The starting design is a nanobody that sits against a helical surface of an HTH tetR-type domain-containing protein, touching it with all three CDR loops. Every structure and outcome here is computed, and none is measured.

Target sequence: MAPSKNEKKSPPLRSDARRNRDLLLAAARDLFAEQGLNVPLDEIAKRAGVGNATLYRRFPTRGDLVEAVFHEDLKAVMASGEEARLAQDAWGALTAYLEGVCALLARDRGVGDLMTTGIRGVPTLDAIHAHNHATVSELMRRAAEAGELRTDVVPEDLLFALSALGTSLPAVEAIRPGSWRRPLALLLDGFRSTAQRPLPERPLTPTETDRVYRQMGGEPPES

Starting nanobody: QVQLVETGGGLVQPGGSLRLSCTASGFIFEFFAMTWYRQAPGKQRELVAVITSTGSKTNYTDSVRGRFTISRDNTKNMVYLQMNSLKPEDTAVYYCNVRDGDSWGQGTQVTVSS

A model of the two together, with the target as the first chain:
Amino acid sequence: MAPSKNEKKSPPLRSDARRNRDLLLAAARDLFAEQGLNVPLDEIAKRAGVGNATLYRRFPTRGDLVEAVFHEDLKAVMASGEEARLAQDAWGALTAYLEGVCALLARDRGVGDLMTTGIRGVPTLDAIHAHNHATVSELMRRAAEAGELRTDVVPEDLLFALSALGTSLPAVEAIRPGSWRRPLALLLDGFRSTAQRPLPERPLTPTETDRVYRQMGGEPPES
Amino acid sequence: QVQLVETGGGLVQPGGSLRLSCTASGFIFEFFAMTWYRQAPGKQRELVAVITSTGSKTNYTDSVRGRFTISRDNTKNMVYLQMNSLKPEDTAVYYCNVRDGDSWGQGTQVTVSS
Repeated sequence: MAPSKNEKKSPPLRSDARRNRDLLLAAARDLFAEQGLNVPLDEIAKRAGVGNATLYRRFPTRGDLVEAVFHEDLKAVMASGEEARLAQDAWGALTAYLEGVCALLARDRGVGDLMTTGIRGVPTLDAIHAHNHATVSELMRRAAEAGELRTDVVPEDLLFALSALGTSLPAVEAIRPGSWRRPLALLLDGFRSTAQRPLPERPLTPTETDRVYRQMGGEPPES
Repeated sequence: QVQLVETGGGLVQPGGSLRLSCTASGFIFEFFAMTWYRQAPGKQRELVAVITSTGSKTNYTDSVRGRFTISRDNTKNMVYLQMNSLKPEDTAVYYCNVRDGDSWGQGTQVTVSS
């Protein structure tokens, strides 16, 4: 049956290259969803039925592969954050933005890892994390100025609580879709200006928060 | 690294028009909202216009609303500022940036003078 395979390849070389890319992305998406972002790249190549050399030629780094797998998800998060920053009701925009982020985190473990522990040293991903922090910071500042948000919290308080909630979201979503909205609402109530109790302890600094996220991603603490 | 190159400035009479262009590189352009800022002599840099990453929404400072239009072409990594009905108070160096970006280009000088 060799001649029929050759005849299928008489169209442009482009279709073979596209097929290998699609196989790699599909395999990566499945393995990331199952095992998180630290899946060995050779396991991805094996699942895709593509040689290791082809994988590394297409995606020289793990970051390149992650960017490609989650391209549309990252684009959507960026767009929703920018839309939220243009809204006049800062508290409403913040809550809608965080609901959208939680819906994304609930889809699978790979997206959860991307949005919480992340991959450092990839310029686009670093910029997205900075943009997400700036989005939350701006909306929180505006909500506090409008009297909706308590004034003794910082973005690190919210982002840390959201990352902690996020670890359970895929499991919650699998059991009863959308039920994660309840714990999110409880979290957000704690940030409202009507919450009256002083908070214990100072908030984590951004440096301390970054160190926490790196440890959650499996990096050993520096001694 | 982020690079931003502004072009299209010049000398124009009041009531005239100019179109500024900005070429961006070093990041995935389509992920980010883009802004135009301006800085007049002796003044702080001020926001002029913002456009969302998809181009679906825009916003403007009050002094330019109805006269300036921001737009973008994500296939070319470019953002534009169409400036109509120019006034002497629009005289400034104009800069584009990623929203919240801290890397700046050289800017492009716009001078409105009779």

Numbering runs sequentially along each chain. In CDR1, Phe31 and Phe32 lie on a patch that includes target Leu74, Met78 and Ile128. Binder Ala33 and Ser53 hydrogen-bond to target Glu82, while Arg99 and Asp100 of CDR3 form salt bridges with target Glu138 and Arg85, respectively.

## Phe32 to Tyr, Asp100 to Asn

Binder Phe32 rests on target Met78, Ala127 and Ile128, and Asp100 pairs with target Arg85 and touches Ala134. The predicted effect of these substitutions on binding is strongly unfavorable. The variant has no reliable pose. Burying a hydroxyl and removing a salt bridge could each contribute.

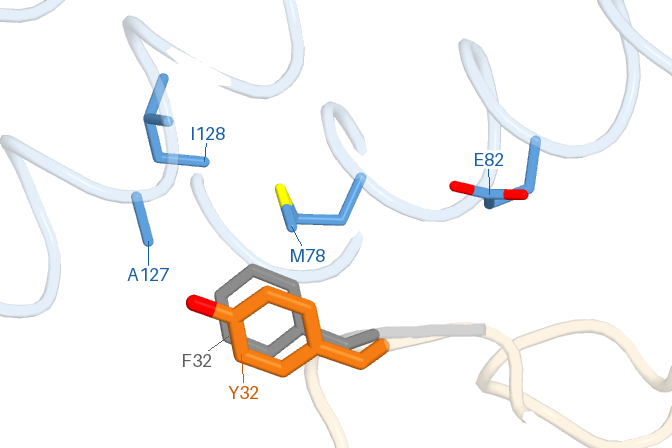
Phe32 to Tyr, with the old side chain gray, the new one orange, and target Met78, Glu82, Ala127 and Ile128 blue. The close-ups each come from a single predicted structure, whose polar contacts are dashed; the text follows the consensus of the predictions, so the two can differ.

## Glu30 to Asp, Arg99 to Ile

Binder Glu30 hydrogen-bonds to target His71, while Arg99 pairs with target Glu138 but presses against the like-charged Arg85. Calculations indicate that the changes are roughly neutral toward complex formation, and the starting design is retained. Asp30 forms a salt bridge with target Lys75, and Ile99 grazes target Arg85 and His131, so gains and losses may cancel.

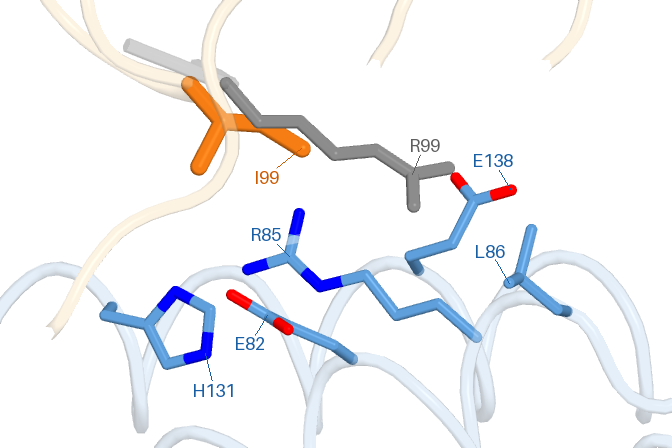
Arg99 to Ile, with target Arg85, His131 and Glu138.

## Ile28 to Leu, Ser53 to Gly

Binder Ile28 touches target Thr124, and Ser53 holds target Glu82 through backbone and side-chain hydrogen bonds. As a result of the substitutions, much predicted affinity is lost. The nanobody cannot be placed with confidence. Glycine lacks the hydroxyl and may loosen CDR2, although leucine could also be responsible.

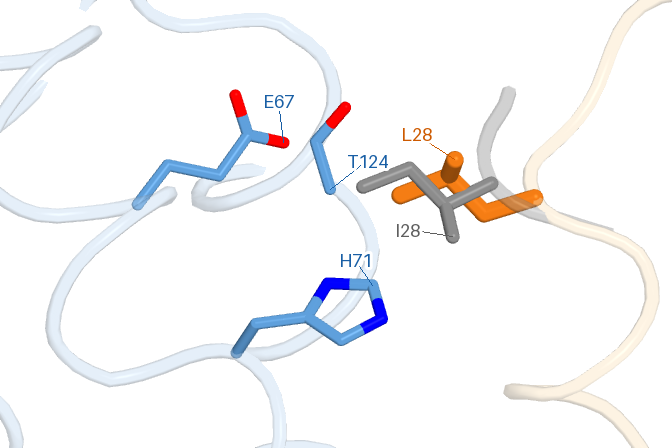
Ile28 to Leu, with target Glu67, His71 and Thr124.

## Thr52 to Ile, Asn59 to Ser

In CDR2, Thr52 only brushes target Glu82 and Leu86, and Asn59 has no lasting contact. With both substitutions in place, predicted binding rises sharply, making this the best design so far. Ile52 packs against both target residues, while Ser59 just reaches Leu86. Elsewhere, binder Glu30 gains contact with target Lys75, and Lys57 leaves target Leu86. Fuller nonpolar packing by isoleucine is a likely reason, though its effect is not isolated.

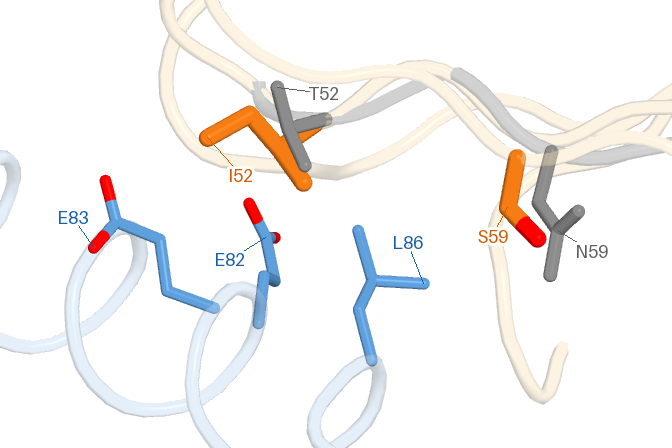
Thr52 to Ile and Asn59 to Ser, with target Glu82, Glu83 and Leu86.

## Phe31 to Leu, Ser56 to Asp

Binder Phe31 spans target His71, Leu74, Lys75, Thr124 and Ile128, and Ser56 skims target Glu83. The computed effect on binding is unfavorable relative to the best design so far. Leu31 keeps only target Leu74 and Lys75, Asp56 sits near the acidic target Glu83, and binder Glu30 shifts its packing from target Lys75 to His71. Reduced coverage and charge repulsion are both plausible costs.

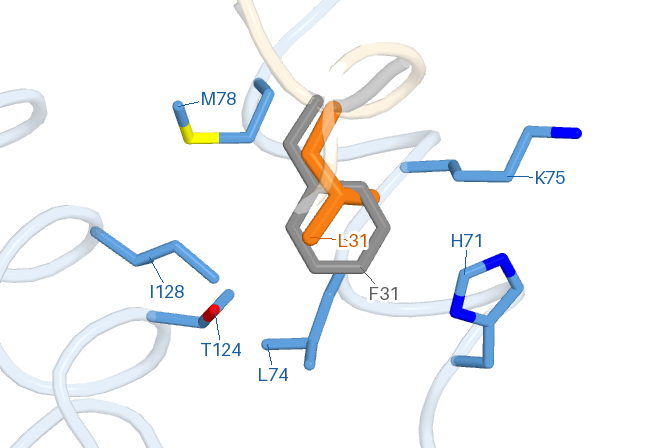
Phe31 to Leu, with target His71, Leu74, Lys75, Thr124 and Ile128.

## Phe32 to Leu, Ser53 to Arg

Binder Phe32 now lies against target Met78, Ala127 and His131, and Ser53 still bonds to target Glu82. Calculations indicate that this pair strongly disfavors complex formation. No dependable pose emerges. Arginine may be too bulky despite its complementary charge, and leucine may underfill the space left by the ring.

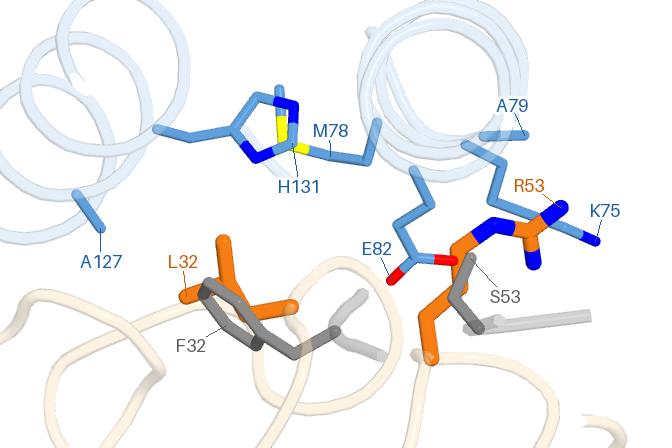
Ser53 to Arg and Phe32 to Leu, with target Met78, Glu82, Ala127 and His131.

## Ile52 to His, Lys57 to Val

Binder Ile52 contacts target Glu82 and Leu86, and Lys57 lies along target Glu83. The substitutions bring a large loss of predicted affinity. His52 keeps the same partners, while Val57 touches target Leu86 instead. CDR1 adds contacts with target Thr124 and Ile128, but binder Glu30 leaves target Lys75 and Arg99 loses its bridge to target Glu138. Histidine may suit the leucine surface poorly, and valine removes a positive charge beside an acidic patch.

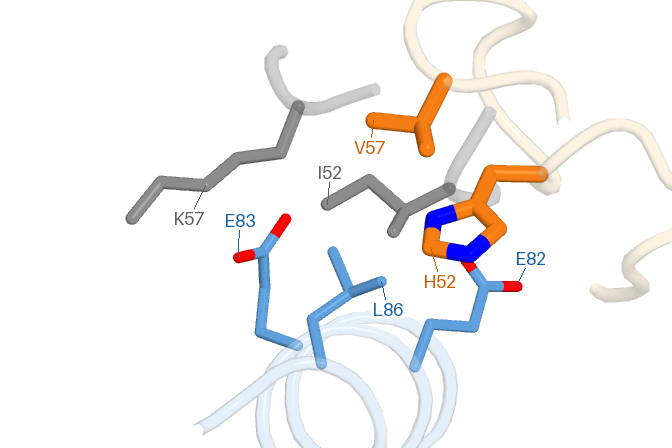
Ile52 to His and Lys57 to Val, with target Glu82, Glu83 and Leu86.

## Glu30 to Met, Phe32 to Leu

Binder Glu30 engages target His71 and Lys75, and Phe32 covers target Met78, Ala127 and His131. With these replacements in place, modelled binding falls steeply. The pose is uncertain, but the loss of glutamate's hydrogen bond or of the broad aromatic surface could explain the decline.

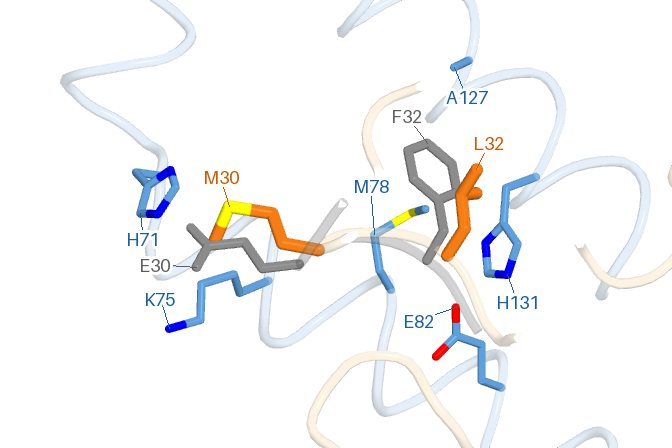
Phe32 to Leu and Glu30 to Met, with target His71, Lys75, Met78 and Ala127.

## Ala33 to Met, Lys57 to Arg

Binder Ala33 touches target Glu82 and makes a backbone hydrogen bond to it, while Lys57 contacts target Glu83. The predicted effect on binding is essentially null, and neither substitution is kept. Met33 preserves alanine's contacts, and Arg57 forms a salt bridge with target Glu83 and reaches Leu86. Binder Arg99 stops packing against target Arg85, which may offset those additions.

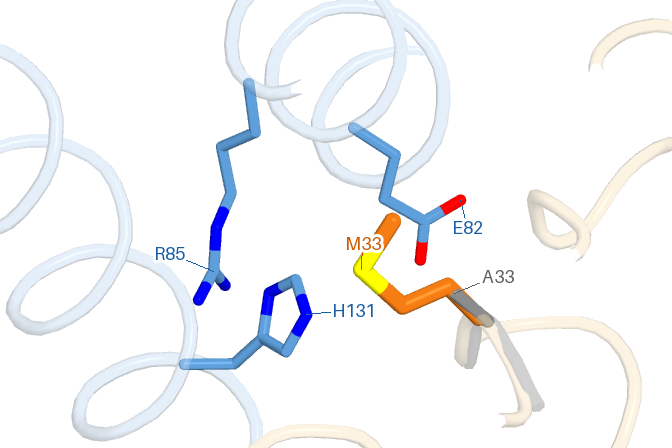
Ala33 to Met, with target Glu82, Arg85 and His131.

## Arg99 to Val, Asp100 to Asn

These CDR3 residues supply the salt bridges to target Glu138 and Arg85. Calculations indicate that replacing both disfavors complex formation. Val99 and Asn100 make only glancing contact with target Arg85, and Asn100 also brushes target Ala134. Losing both bridges probably outweighs any relief from repulsion between the arginines.

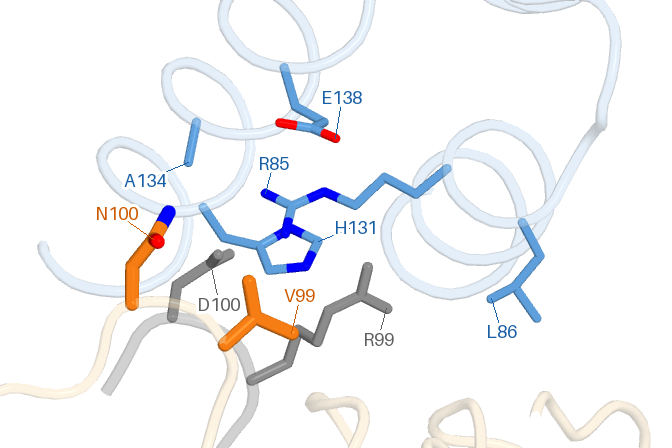
Arg99 to Val and Asp100 to Asn, with target Arg85, Ala134 and Glu138.

## Ile28 to Tyr, Ser59 to Trp

Binder Ile28 rests on target Glu67 and Thr124, and Ser59 scarcely meets target Leu86. Predicted affinity is neither appreciably gained nor lost, so the best design so far stands. Tyr28 retains only target Thr124, while Trp59 settles against target Leu86. Both positions seem to have room for large rings.

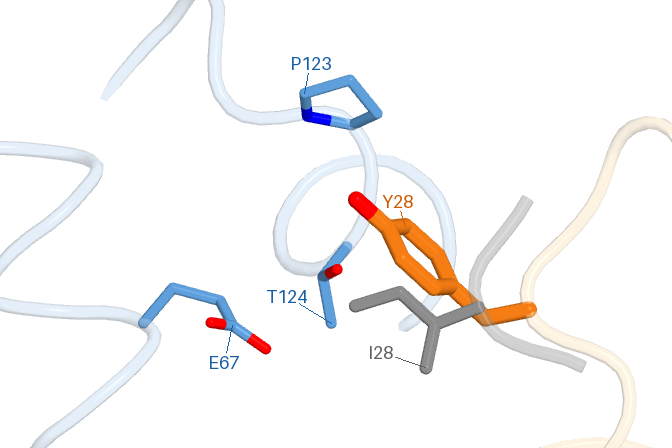
Ile28 to Tyr, with target Glu67, Pro123 and Thr124.

## Ile52 to His, Arg99 to Tyr

Binder Ile52 sits on target Glu82 and Leu86, and Arg99 contacts target Arg85 and Glu138. The computed effect on binding is strongly unfavorable. There is no trustworthy pose to interpret. Both variants containing His52 fare badly, which casts suspicion on histidine, although neither tests it alone.

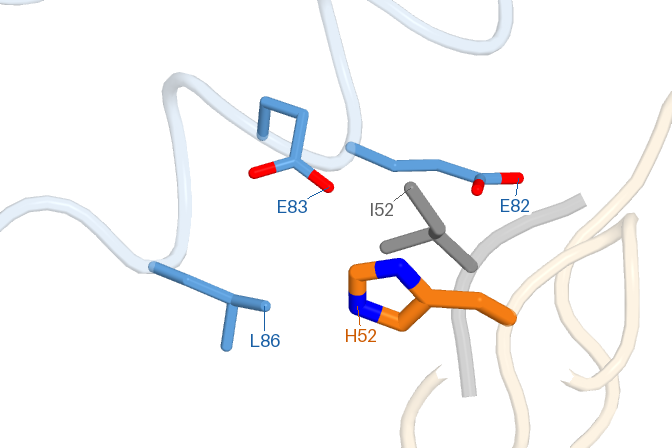
Ile52 to His, with target Glu82, Glu83 and Leu86.

## Arg99 to Ile, Asp102 to Asn

Binder Arg99 bridges to target Glu138 while lying against the positive Arg85, and Asp102 has no persistent target contact. Calculations indicate that the substitutions favor complex formation, and the variant becomes the best design so far. Ile99 packs against target Arg85, while Asn102 still has no stable partner.

Removing repulsion while keeping binder Asp100 may be worth more than the lost bridge. However, Ile99 gave no predicted gain alongside Asp30 in the starting design, so the surrounding residues or the charge removed at position 102 may also matter.

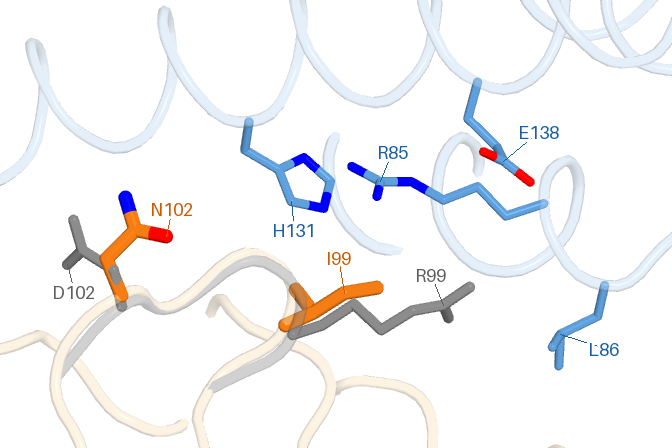
Arg99 to Ile and Asp102 to Asn, with target Arg85, His131 and Glu138.

## Glu30 to Trp, Ala33 to Met

Binder Glu30 hydrogen-bonds to target His71 and touches Lys75, and Ala33 has its backbone bond to target Glu82. As a result of the changes, predicted affinity drops far below that of the best design so far. Trp30 and Met33 still touch those residues, and Met33 reaches target Leu86, but both hydrogen bonds disappear. Binder Phe31 loses target His71, Leu74 and Lys75 and gains Ala127. Since Met33 was tolerated earlier, the bulky tryptophan is the likelier cause of this displacement.

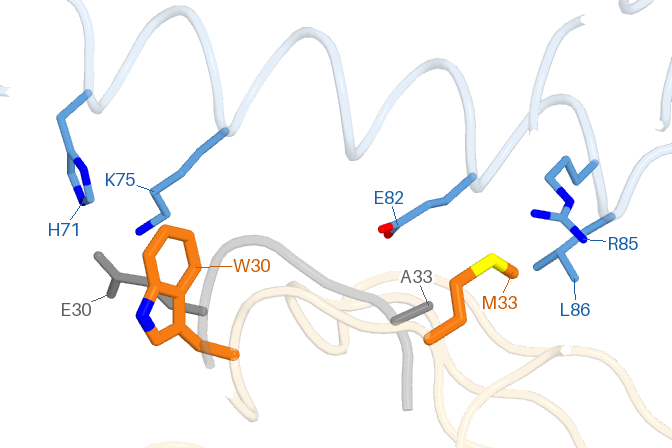
Glu30 to Trp and Ala33 to Met, with target His71, Lys75, Glu82 and Leu86.

## Phe31 to Val, Ser53 to Tyr

Binder Phe31 covers the patch around target Leu74 and Ile128, and Ser53 hydrogen-bonds to target Glu82. With both substitutions in place, predicted binding falls sharply. No clear placement results. Valine is probably too short to span the patch, and tyrosine may not fit where serine does.

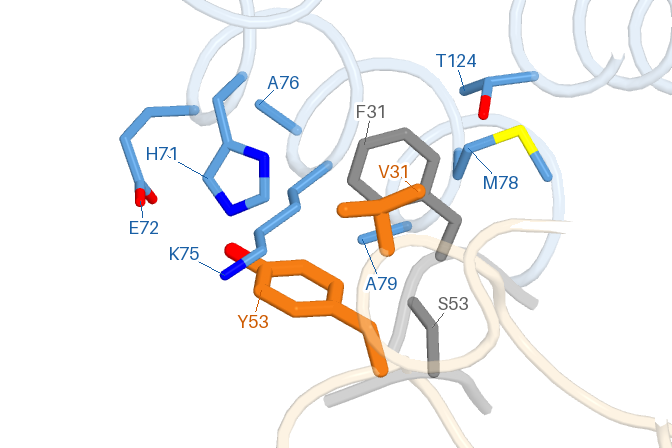
Phe31 to Val and Ser53 to Tyr, with target His71, Lys75, Met78, Ala79 and Thr124.

## Ser53 to Phe, Thr58 to Trp

Binder Ser53 offers its hydroxyl to target Glu82, and Thr58 lightly touches target Leu86. The modelled effect on binding is strongly unfavorable. The complex has no reliable geometry. Phenylalanine cannot replace the side-chain hydrogen bond, and either new ring could crowd the interface.

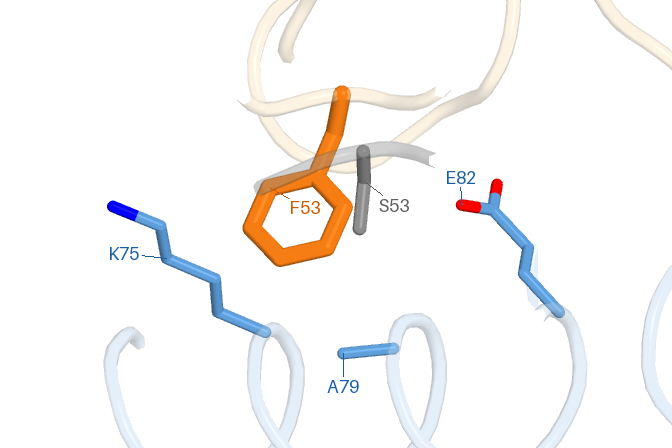
Ser53 to Phe, with target Lys75, Ala79 and Glu82.

## The resulting design

The best design overall carries Thr52 to Ile, Asn59 to Ser, Arg99 to Ile and Asp102 to Asn. It is predicted to bind far better than the start, with a confidently modelled interface.

Final nanobody: QVQLVETGGGLVQPGGSLRLSCTASGFIFEFFAMTWYRQAPGKQRELVAVIISTGSKTSYTDSVRGRFTISRDNTKNMVYLQMNSLKPEDTAVYYCNVIDGNSWGQGTQVTVSS

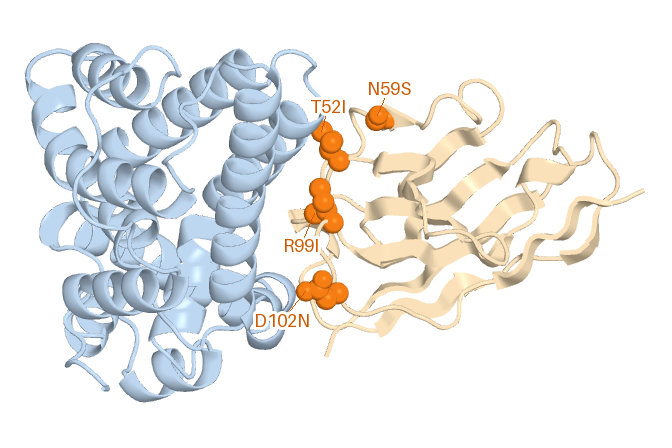
The final complex, with the target pale blue, the binder pale orange and side chains that differ from the start as orange spheres.

## What the target favors

The predictions favor phenylalanines at binder positions 31 and 32, covering the surface around target Leu74, Met78 and Ile128, with Glu30 beside target His71 and Lys75. They also favor holding target Glu82 through Ser53 and a backbone hydrogen bond at position 33. Nonpolar Ile52 suits target Leu86, and a positive side chain at 57 suits target Glu83. At target Arg85, the preferred arrangement is uncharged Ile99 next to acidic Asp100. Binder positions 28 and 59 appear to accept larger residues without a net gain.

Variants fare poorly in the predictions when they shrink either phenylalanine, replace Ser53, put histidine at 52, neutralize Asp100 or place a large nonpolar residue at 30. An added acid near target Glu83 also looks unfavorable. Because all substitutions come in pairs, each single-position preference remains an inference.